# Nanobody mutations against a Bacillus 3D domain-containing protein

A loop tyrosine stood out in the site on the target, a 3D domain-containing protein from Bacillus: the starting nanobody both packed against it and hydrogen-bonded to its backbone. All structures and outcomes were computed, with each mutant judged by a score for its predicted interface and never by experiment.

Target sequence: MKTGWFHENDQWYYLDANNGGAMVTGWNRTDGKMNYFKDNGQWINTRELTVTATAYTNDPAENGYKPGQHVYTKMGDDLTANPNLKVIAVDPSVIPLGSKVYVEGYGIAEARDTGGAIKGNKIDVFISSKQESSNWGRQTVKIYVLPKN

Starting nanobody: QVQLVESGGGLVQAGGSLRLSCAASGRTSSLLATGWYRQAPGKQRELVAAILYGGATIYGDFVKGRFTISRGNAKNTVYLQMNSLSVEDTAVYYCAAQALTDRPFITLGPDDMDYWGQGTQVTVSS

A model of the two together, with the target as the first chain:
């Protein structure tokens, strides 16, 4: 049974020894790093960054807005109506808006927002629960960024 | 400074359609959002629709697919196509715009808008 990395037609694939050699697709932790595999199994090299990560909620009052309003990401996602969305705020010059990412400790997400305090190697993860947002705090994490197609 | 001028209001029968236009002039390249608000007598101003500088569109809950906001090719004009109008849609319709901010997200309440047009009356007859 073939398992592990294999190279065919200038592309890399991964066969999971713990799943009968099945070809891996999607985000998968392989050799201690978070990797991405297309639906056809083709490996895509991700860009790894170390960032400072804080959290923000969908409470309008956090930024001086009036209560009772919907809040939206800069790309138009309704965070009030969709409190479980996995989105982050980024510096677009470092992580382009629309980028699909994996954030250690937060999970699979998309860069869809910005903020004045979010510059350089800093991100802000959206967590609608105030308790969970507070528990996230301020931490240094790895983020893996898919290149845009 | 930005100036907004609405047009296209008027009287229409229930079930009918109208198209509103908002022409913007001045420093329009620094706008985060442009949209439409309405105010019926005795009611608060409420969001009808907005379009963000990146093209995303946002609608008030009462719209229910009846209205469509769009931006003209010249980018200085925003349109509101209103279909399936009912008497409850009778109001003054205002074009409004919000300047770019550094805040981490957007709200679209009337108090968050920096520029307002003079308004155009829409009256839907039964």
């Amino acid at each position: 049974m073939k398992t592990g990395w294999f190279h065919e037609n200038d592309q890399w694939y991964y066969l999971d020894a713990n799943n009968g050699g099945a070809m891996v697709t999607g985000w998968n932790r392989t050799d201690g790093k978070m990797n991405y595999f297309k639906d056809n199994g083709q490996w895509i090299n991700t860009r790894e960054l170390t960032v400072t990560a804080t959290a923000y909620t969908n409470d309008p009052a956090e930024n001086g807005y009036k209560p009772g309003q919907h809040v939206y990401t800069k790309m138009g996602d309704d965070l009030t109506a969709n409190p479980n969305l996995k989105v982050i705020a980024v510096d677009p010059s470092v992580i382009p808006l629309g980028s699909k990412v994996y954030v250690e400790g937060y999970g699979i997400a998309e860069a869809r927002d910005t903020g004045g305090a979010i510059k350089g190697n800093k991100i802000d993860v959206f967590i609608s629960s105030k308790q969970e947002s507070s528990n996230w705090g301020r931490q240094t994490v790895k983020i893996y960024v898919l290149p845009k197609n | 400074q930005v100036q907004l001028v609405e047009s296209g209001g008027g009287l229409v029968q229930a079930g009918g359609s109208l198209r509103l236009s908002c022409a913007a002039s001045g420093r329009t390249s620094s706008l985060l959002a442009t949209g439409w608000y309405r105010q019926a007598p005795g009611k608060q101003r409420e969001l009808v629709a907005a379009i963000l500088y990146g093209g995303a569109t946002i609608y008030g809950d009462f719209v229910k697919g009846r209205f469509t906001i769009s931006r003209g090719n010249a980018k200085n004009t925003v349109y509101l196509q209103m279909n399936s109008l009912s008497v409850e849609d009778t109001a003054v319709y205002y074009c409004a715009a919000q300047a770019l901010t550094d805040r981490p997200f957007i709200t679209l309440g009337p108090d968050d808008m920096d520029y307002w047009g003079q308004g155009t009356q829409v009256t839907v007859s039964s």

Numbering runs sequentially along each chain and follows no antibody scheme. The tyrosine, target Y72, met binder I58 from CDR2 and I106 and L108 from CDR3. Nearby, binder F105 lay against a patch that included target Y56, Y65 and V71. Each mutant was made from the best design so far, called the reference, and compared with it. Mutations were carried forward only when a mutant became the reference.

1. F105K replaced the CDR3 phenylalanine that lay against target Y56, P60, N63, Y65 and V71 and made a backbone hydrogen bond to Y65. The mutant was far inferior by the score and could not be placed reliably on the target. This largely nonpolar patch probably offered little compensation for burying a charge.

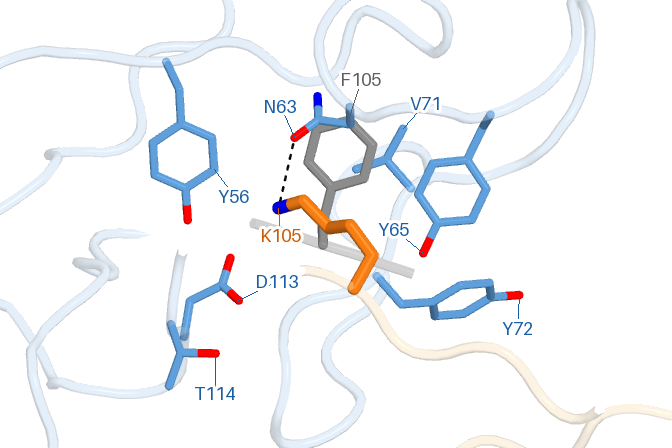
F105K, with the old side chain in gray, the new one in orange and target residues, including Y56, Y65 and V71, in blue. Dashes in these pictures mark polar contacts in a single prediction; the text goes by what most predictions agree on, which may be fewer bonds.

2. L108F put an aromatic ring in place of the CDR3 leucine resting on target Y72. By the score, the result was far inferior. No dependable pose emerged. Although aromatic rings can stack, a rigid phenylalanine may not have fitted the space that leucine occupied.

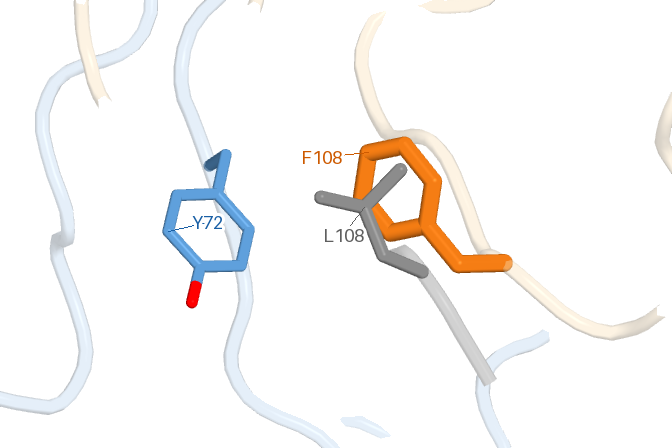
L108F beside target Y72.

3. I58F enlarged the CDR2 isoleucine that also touched target Y72. This mutant proved far inferior by the score, and its placement was uncertain. The ring may have crowded the tyrosine and the neighboring loop.

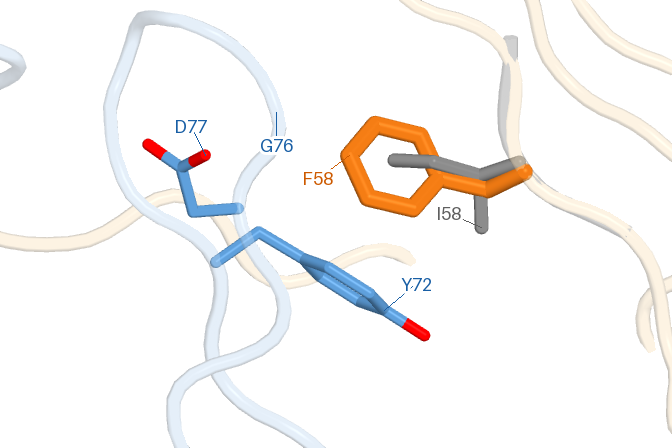
I58F overlaid on the reference pose, near target Y72, G76 and D77.

4. I58V trimmed one carbon from the same isoleucine next to target Y72. It was inferior by the score, though less severely than I58F. Valine still reached Y72 but probably filled the space less completely, suggesting a position sensitive to size in both directions.

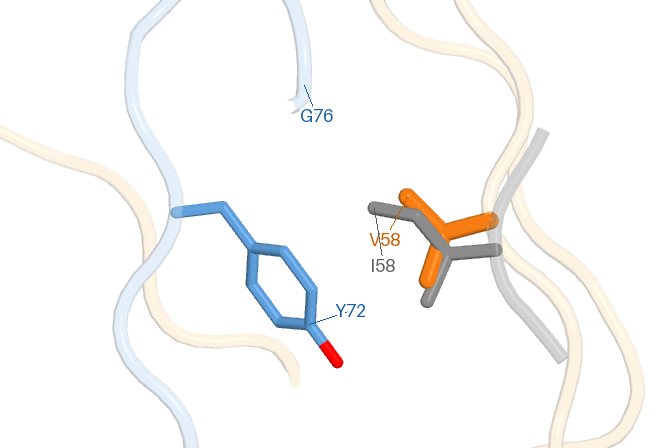
I58V with target Y72 and G76.

5. G54Y and F105L changed a CDR2 glycine that had no consistent target contact and the phenylalanine on the Y56, Y65 and V71 patch. The pair was far superior by the score and became the reference. Binder Y54 now lay against target K74 and L97, while L105 kept Y56, Y65 and V71 but gave up P60, N63 and the hydrogen bond. Elsewhere, binder P104 traded its contact with target N63 for a backbone hydrogen bond to K74, G109 lost its bond to target Q69, and D111 stopped packing against target K66. The tyrosine plausibly added buried surface while leucine kept the patch covered, but neither mutation was tested alone.

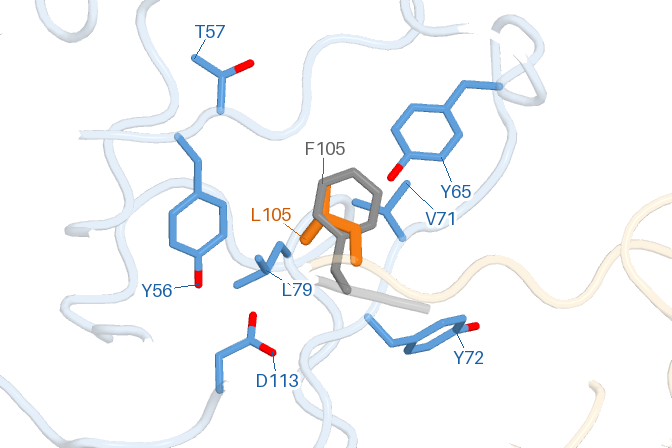
F105L among target residues including Y56, Y65 and V71.

6. L105R introduced arginine where leucine contacted target Y56, Y65 and V71. The score rated it far inferior, and the prediction settled on no clear pose. As with lysine, a positive charge seemed poorly suited to this hydrophobic surface.

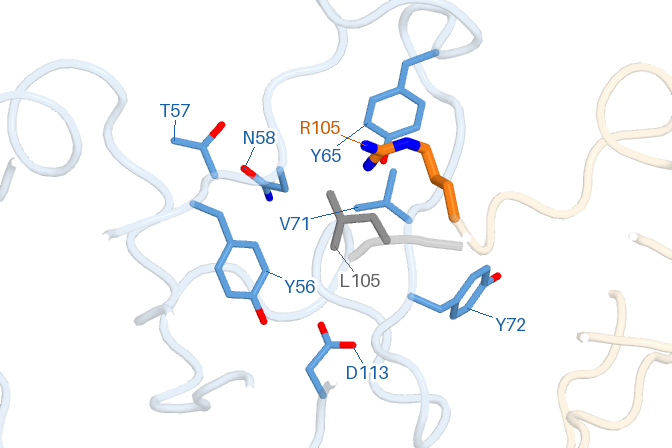
L105R overlaid on the reference pose, near target Y56, Y65 and V71.

7. I106E altered the CDR3 isoleucine that packed against target Y72 and K74 and shared a backbone-to-backbone hydrogen bond with Y72. The mutant came out far inferior by the score, with no trustworthy pose. Glutamate can pair with lysine, but this position more likely needed nonpolar contact with the tyrosine ring and the hydrocarbon stem of K74.

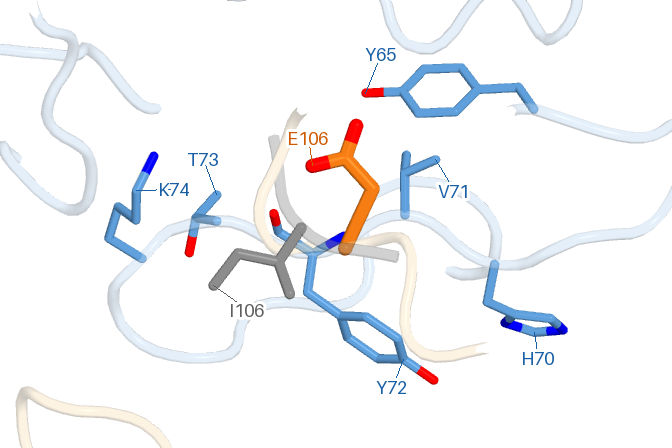
I106E overlaid on the reference pose, near target V71, Y72 and K74.

8. I106E was combined with D112T, changing both the isoleucine against target Y72 and K74 and a CDR3 aspartate hydrogen-bonded to target Q69. Together they were far inferior by the score. The binder's position was unresolved. Since I106E alone had caused a large loss, the effect of D112T remained unknown.

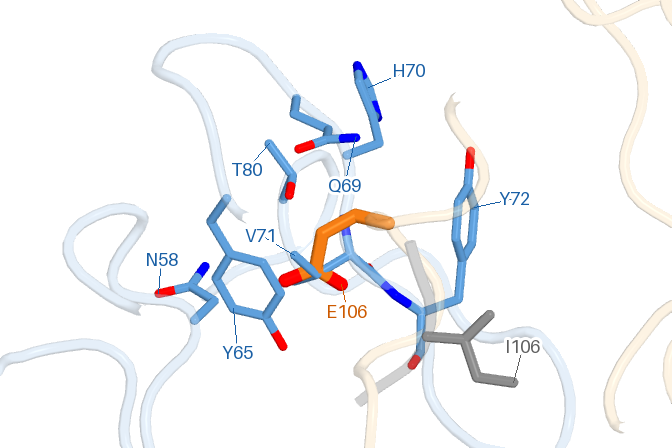
I106E from the double mutant, overlaid on the reference pose near target Q69, V71 and Y72.

9. L52D and I58D placed aspartates in CDR2, where L52 grazed target T73, K74 and G76 and I58 leaned on Y72. By the score this mutant was far inferior, and it lacked a reliable pose. Stripping water from the carboxylates and losing nonpolar contact could both have contributed, although the mutations were not separated.

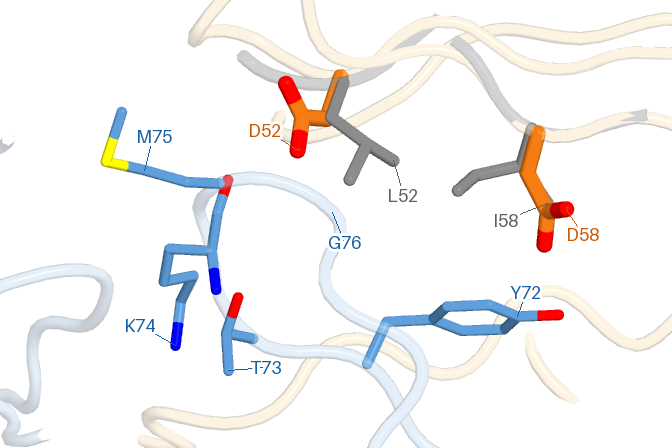
L52D and I58D overlaid on the reference pose, along target Y72 to G76.

10. I58N and L108K exchanged aliphatic side chains touching target Y72 for an amide and an amine. The outcome was far inferior by the score. No convincing complex was predicted, consistent with Y72 favoring hydrophobic neighbors, though either mutation could have been responsible.

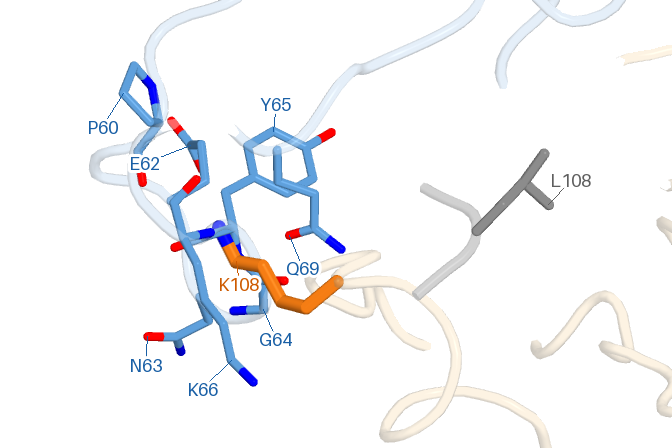
L108K overlaid on the reference pose, with target residues including Y65, K66 and Q69.

11. Y54Q and D111Y replaced the tyrosine lying on target K74 and L97 and the CDR3 aspartate that formed a salt bridge with target K66. This combination was far inferior by the score. Both new side chains only brushed those partners, and binder L105 lost contact with target Y65. The loss of ring packing, of the charge pair or of both probably accounted for the drop.

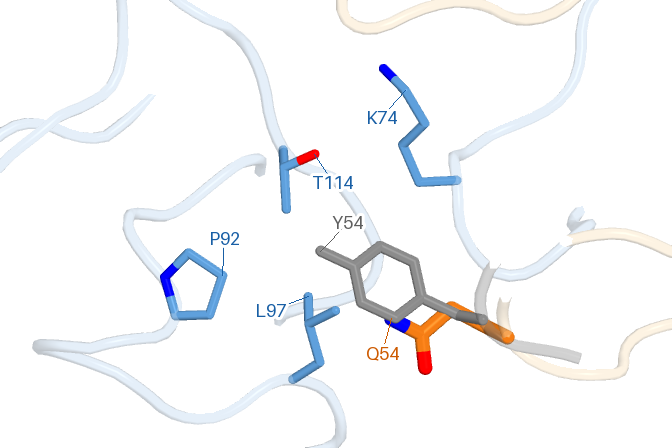
Y54Q with target K74, P92, L97 and T114.

12. R103S shortened a CDR3 arginine whose contact in the reference was a backbone hydrogen bond to target K74. The mutant was superior by the score and became the reference. Serine kept that bond, binder P104 lost its own bond to K74, and L105 exchanged target Y65 for N63. The long side chain appeared dispensable, but these contacts did not explain the gain.

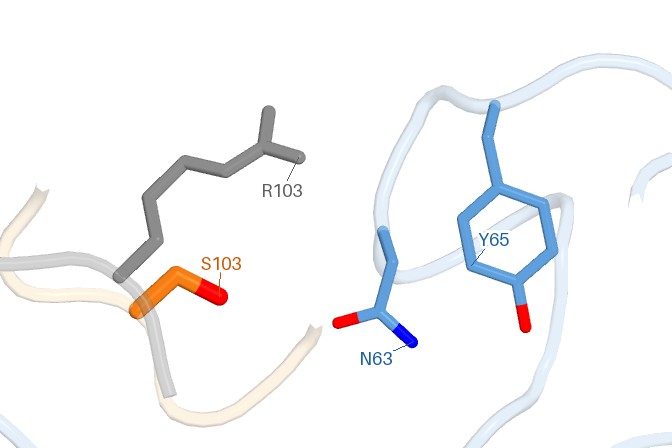
R103S near target N63 and Y65.

13. A56Y and I58Q changed the CDR2 residues resting on target M75 and Y72, respectively. The score placed the mutant far inferior to the reference, and its pose was undetermined. Tyrosine may have been too bulky at 56, or glutamine too polar at 58.

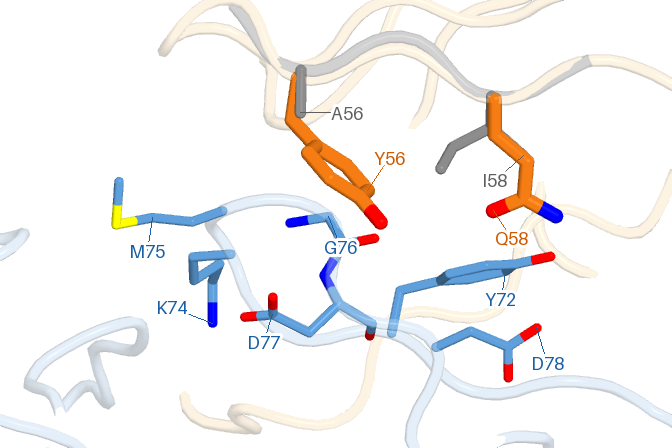
A56Y and I58Q overlaid on the reference pose, near target Y72, M75 and G76.

14. L105W brought tryptophan to the position where leucine touched target Y56, N63 and V71. It was far inferior by the score and yielded no dependable pose. Given that phenylalanine and leucine had both been accommodated, the larger indole probably exceeded the available room.

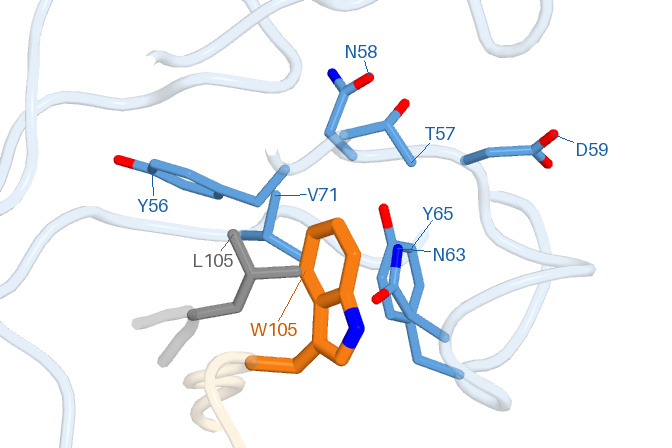
L105W overlaid on the reference pose, near target Y56, N63, Y65 and V71.

15. I106S put a small polar residue in place of the isoleucine against target Y72 and K74. The result was far inferior by the score. Serine preserved the backbone bond to Y72 but lost the packing against both residues, and binder D112 lost its hydrogen bond to target Q69. New contacts from binder S103 to target N63, and from P104 to target K74 and A89, did not compensate. Backbone pairing apparently needed the support of a nonpolar side chain.

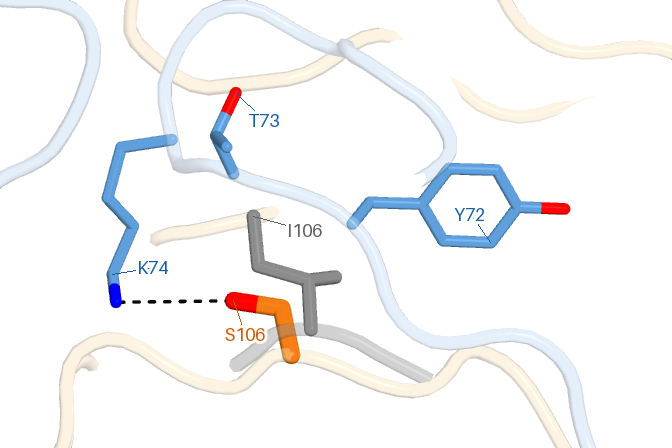
I106S beside target Y72, T73 and K74.

16. I106E and G109L changed the same isoleucine on target Y72 and K74, along with a CDR3 glycine that skimmed target Q69. Far inferior by the score, the mutant could not be positioned with confidence. The earlier glutamate result suggested a sufficient cause, so little could be learned about G109L.

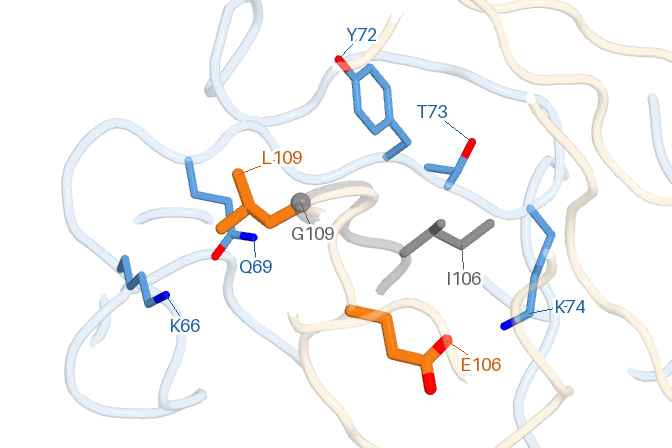
I106E and G109L overlaid on the reference pose, near target Q69, Y72 and K74.

17. I106V and T107I altered adjacent CDR3 residues: the isoleucine on target Y72 and K74, and a threonine against target Y65, Q69 and V71. This pair was superior by the score and became the reference. V106 retained both the packing and the backbone bond, while I107 touched Y65 and V71 but no longer Q69. Valine likely preserved the nonpolar contact that serine had lost, and isoleucine may have suited its hydrophobic neighbors better than threonine. Their separate contributions were not established.

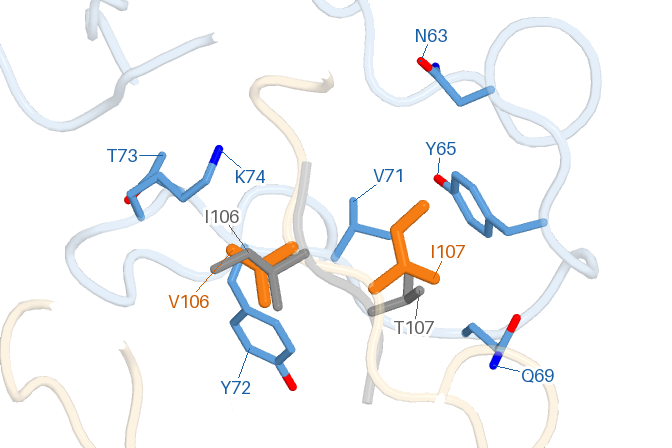
I106V and T107I among target residues including Y65, V71, Y72 and K74.

The best design overall carried G54Y, R103S, F105L, I106V and T107I. It was far superior to the starting nanobody by the score, and its interface was predicted with confidence.

Final nanobody: QVQLVESGGGLVQAGGSLRLSCAASGRTSSLLATGWYRQAPGKQRELVAAILYYGATIYGDFVKGRFTISRGNAKNTVYLQMNSLSVEDTAVYYCAAQALTDSPLVILGPDDMDYWGQGTQVTVSS

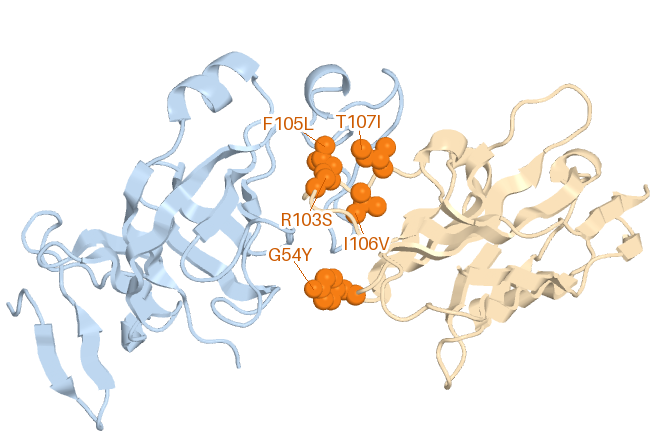
The final complex, with the target in pale blue, the binder in pale orange and side chains that differ from the start as orange spheres.

The predictions favored a run of medium-sized aliphatic residues in CDR3. Binder L105 and I107 together covered the target patch of Y56, Y65 and V71, while isoleucine or valine at 106 combined backbone pairing to Y72 with packing against Y72 and K74. Binder I58 and L108 completed the surroundings of Y72, and no replacement tried at either position matched them. The favored design also had a tyrosine at 54 reaching target K74, L97 and T114, alanine at 56 against target M75, and L32 against K74. Backbone hydrogen bonds linked binder D102 to target G116 and position 103 to K74, with serine preferred there over arginine.

The predictions disfavored positive charge or tryptophan at 105, glutamate or serine at 106, phenylalanine at 58 or 108, and shortening 58 to valine. Polar replacements at 58 and 108 also fared poorly, though only paired mutations tested them. Across these central positions, the modelled site preferred nonpolar side chains just large enough to fill the space.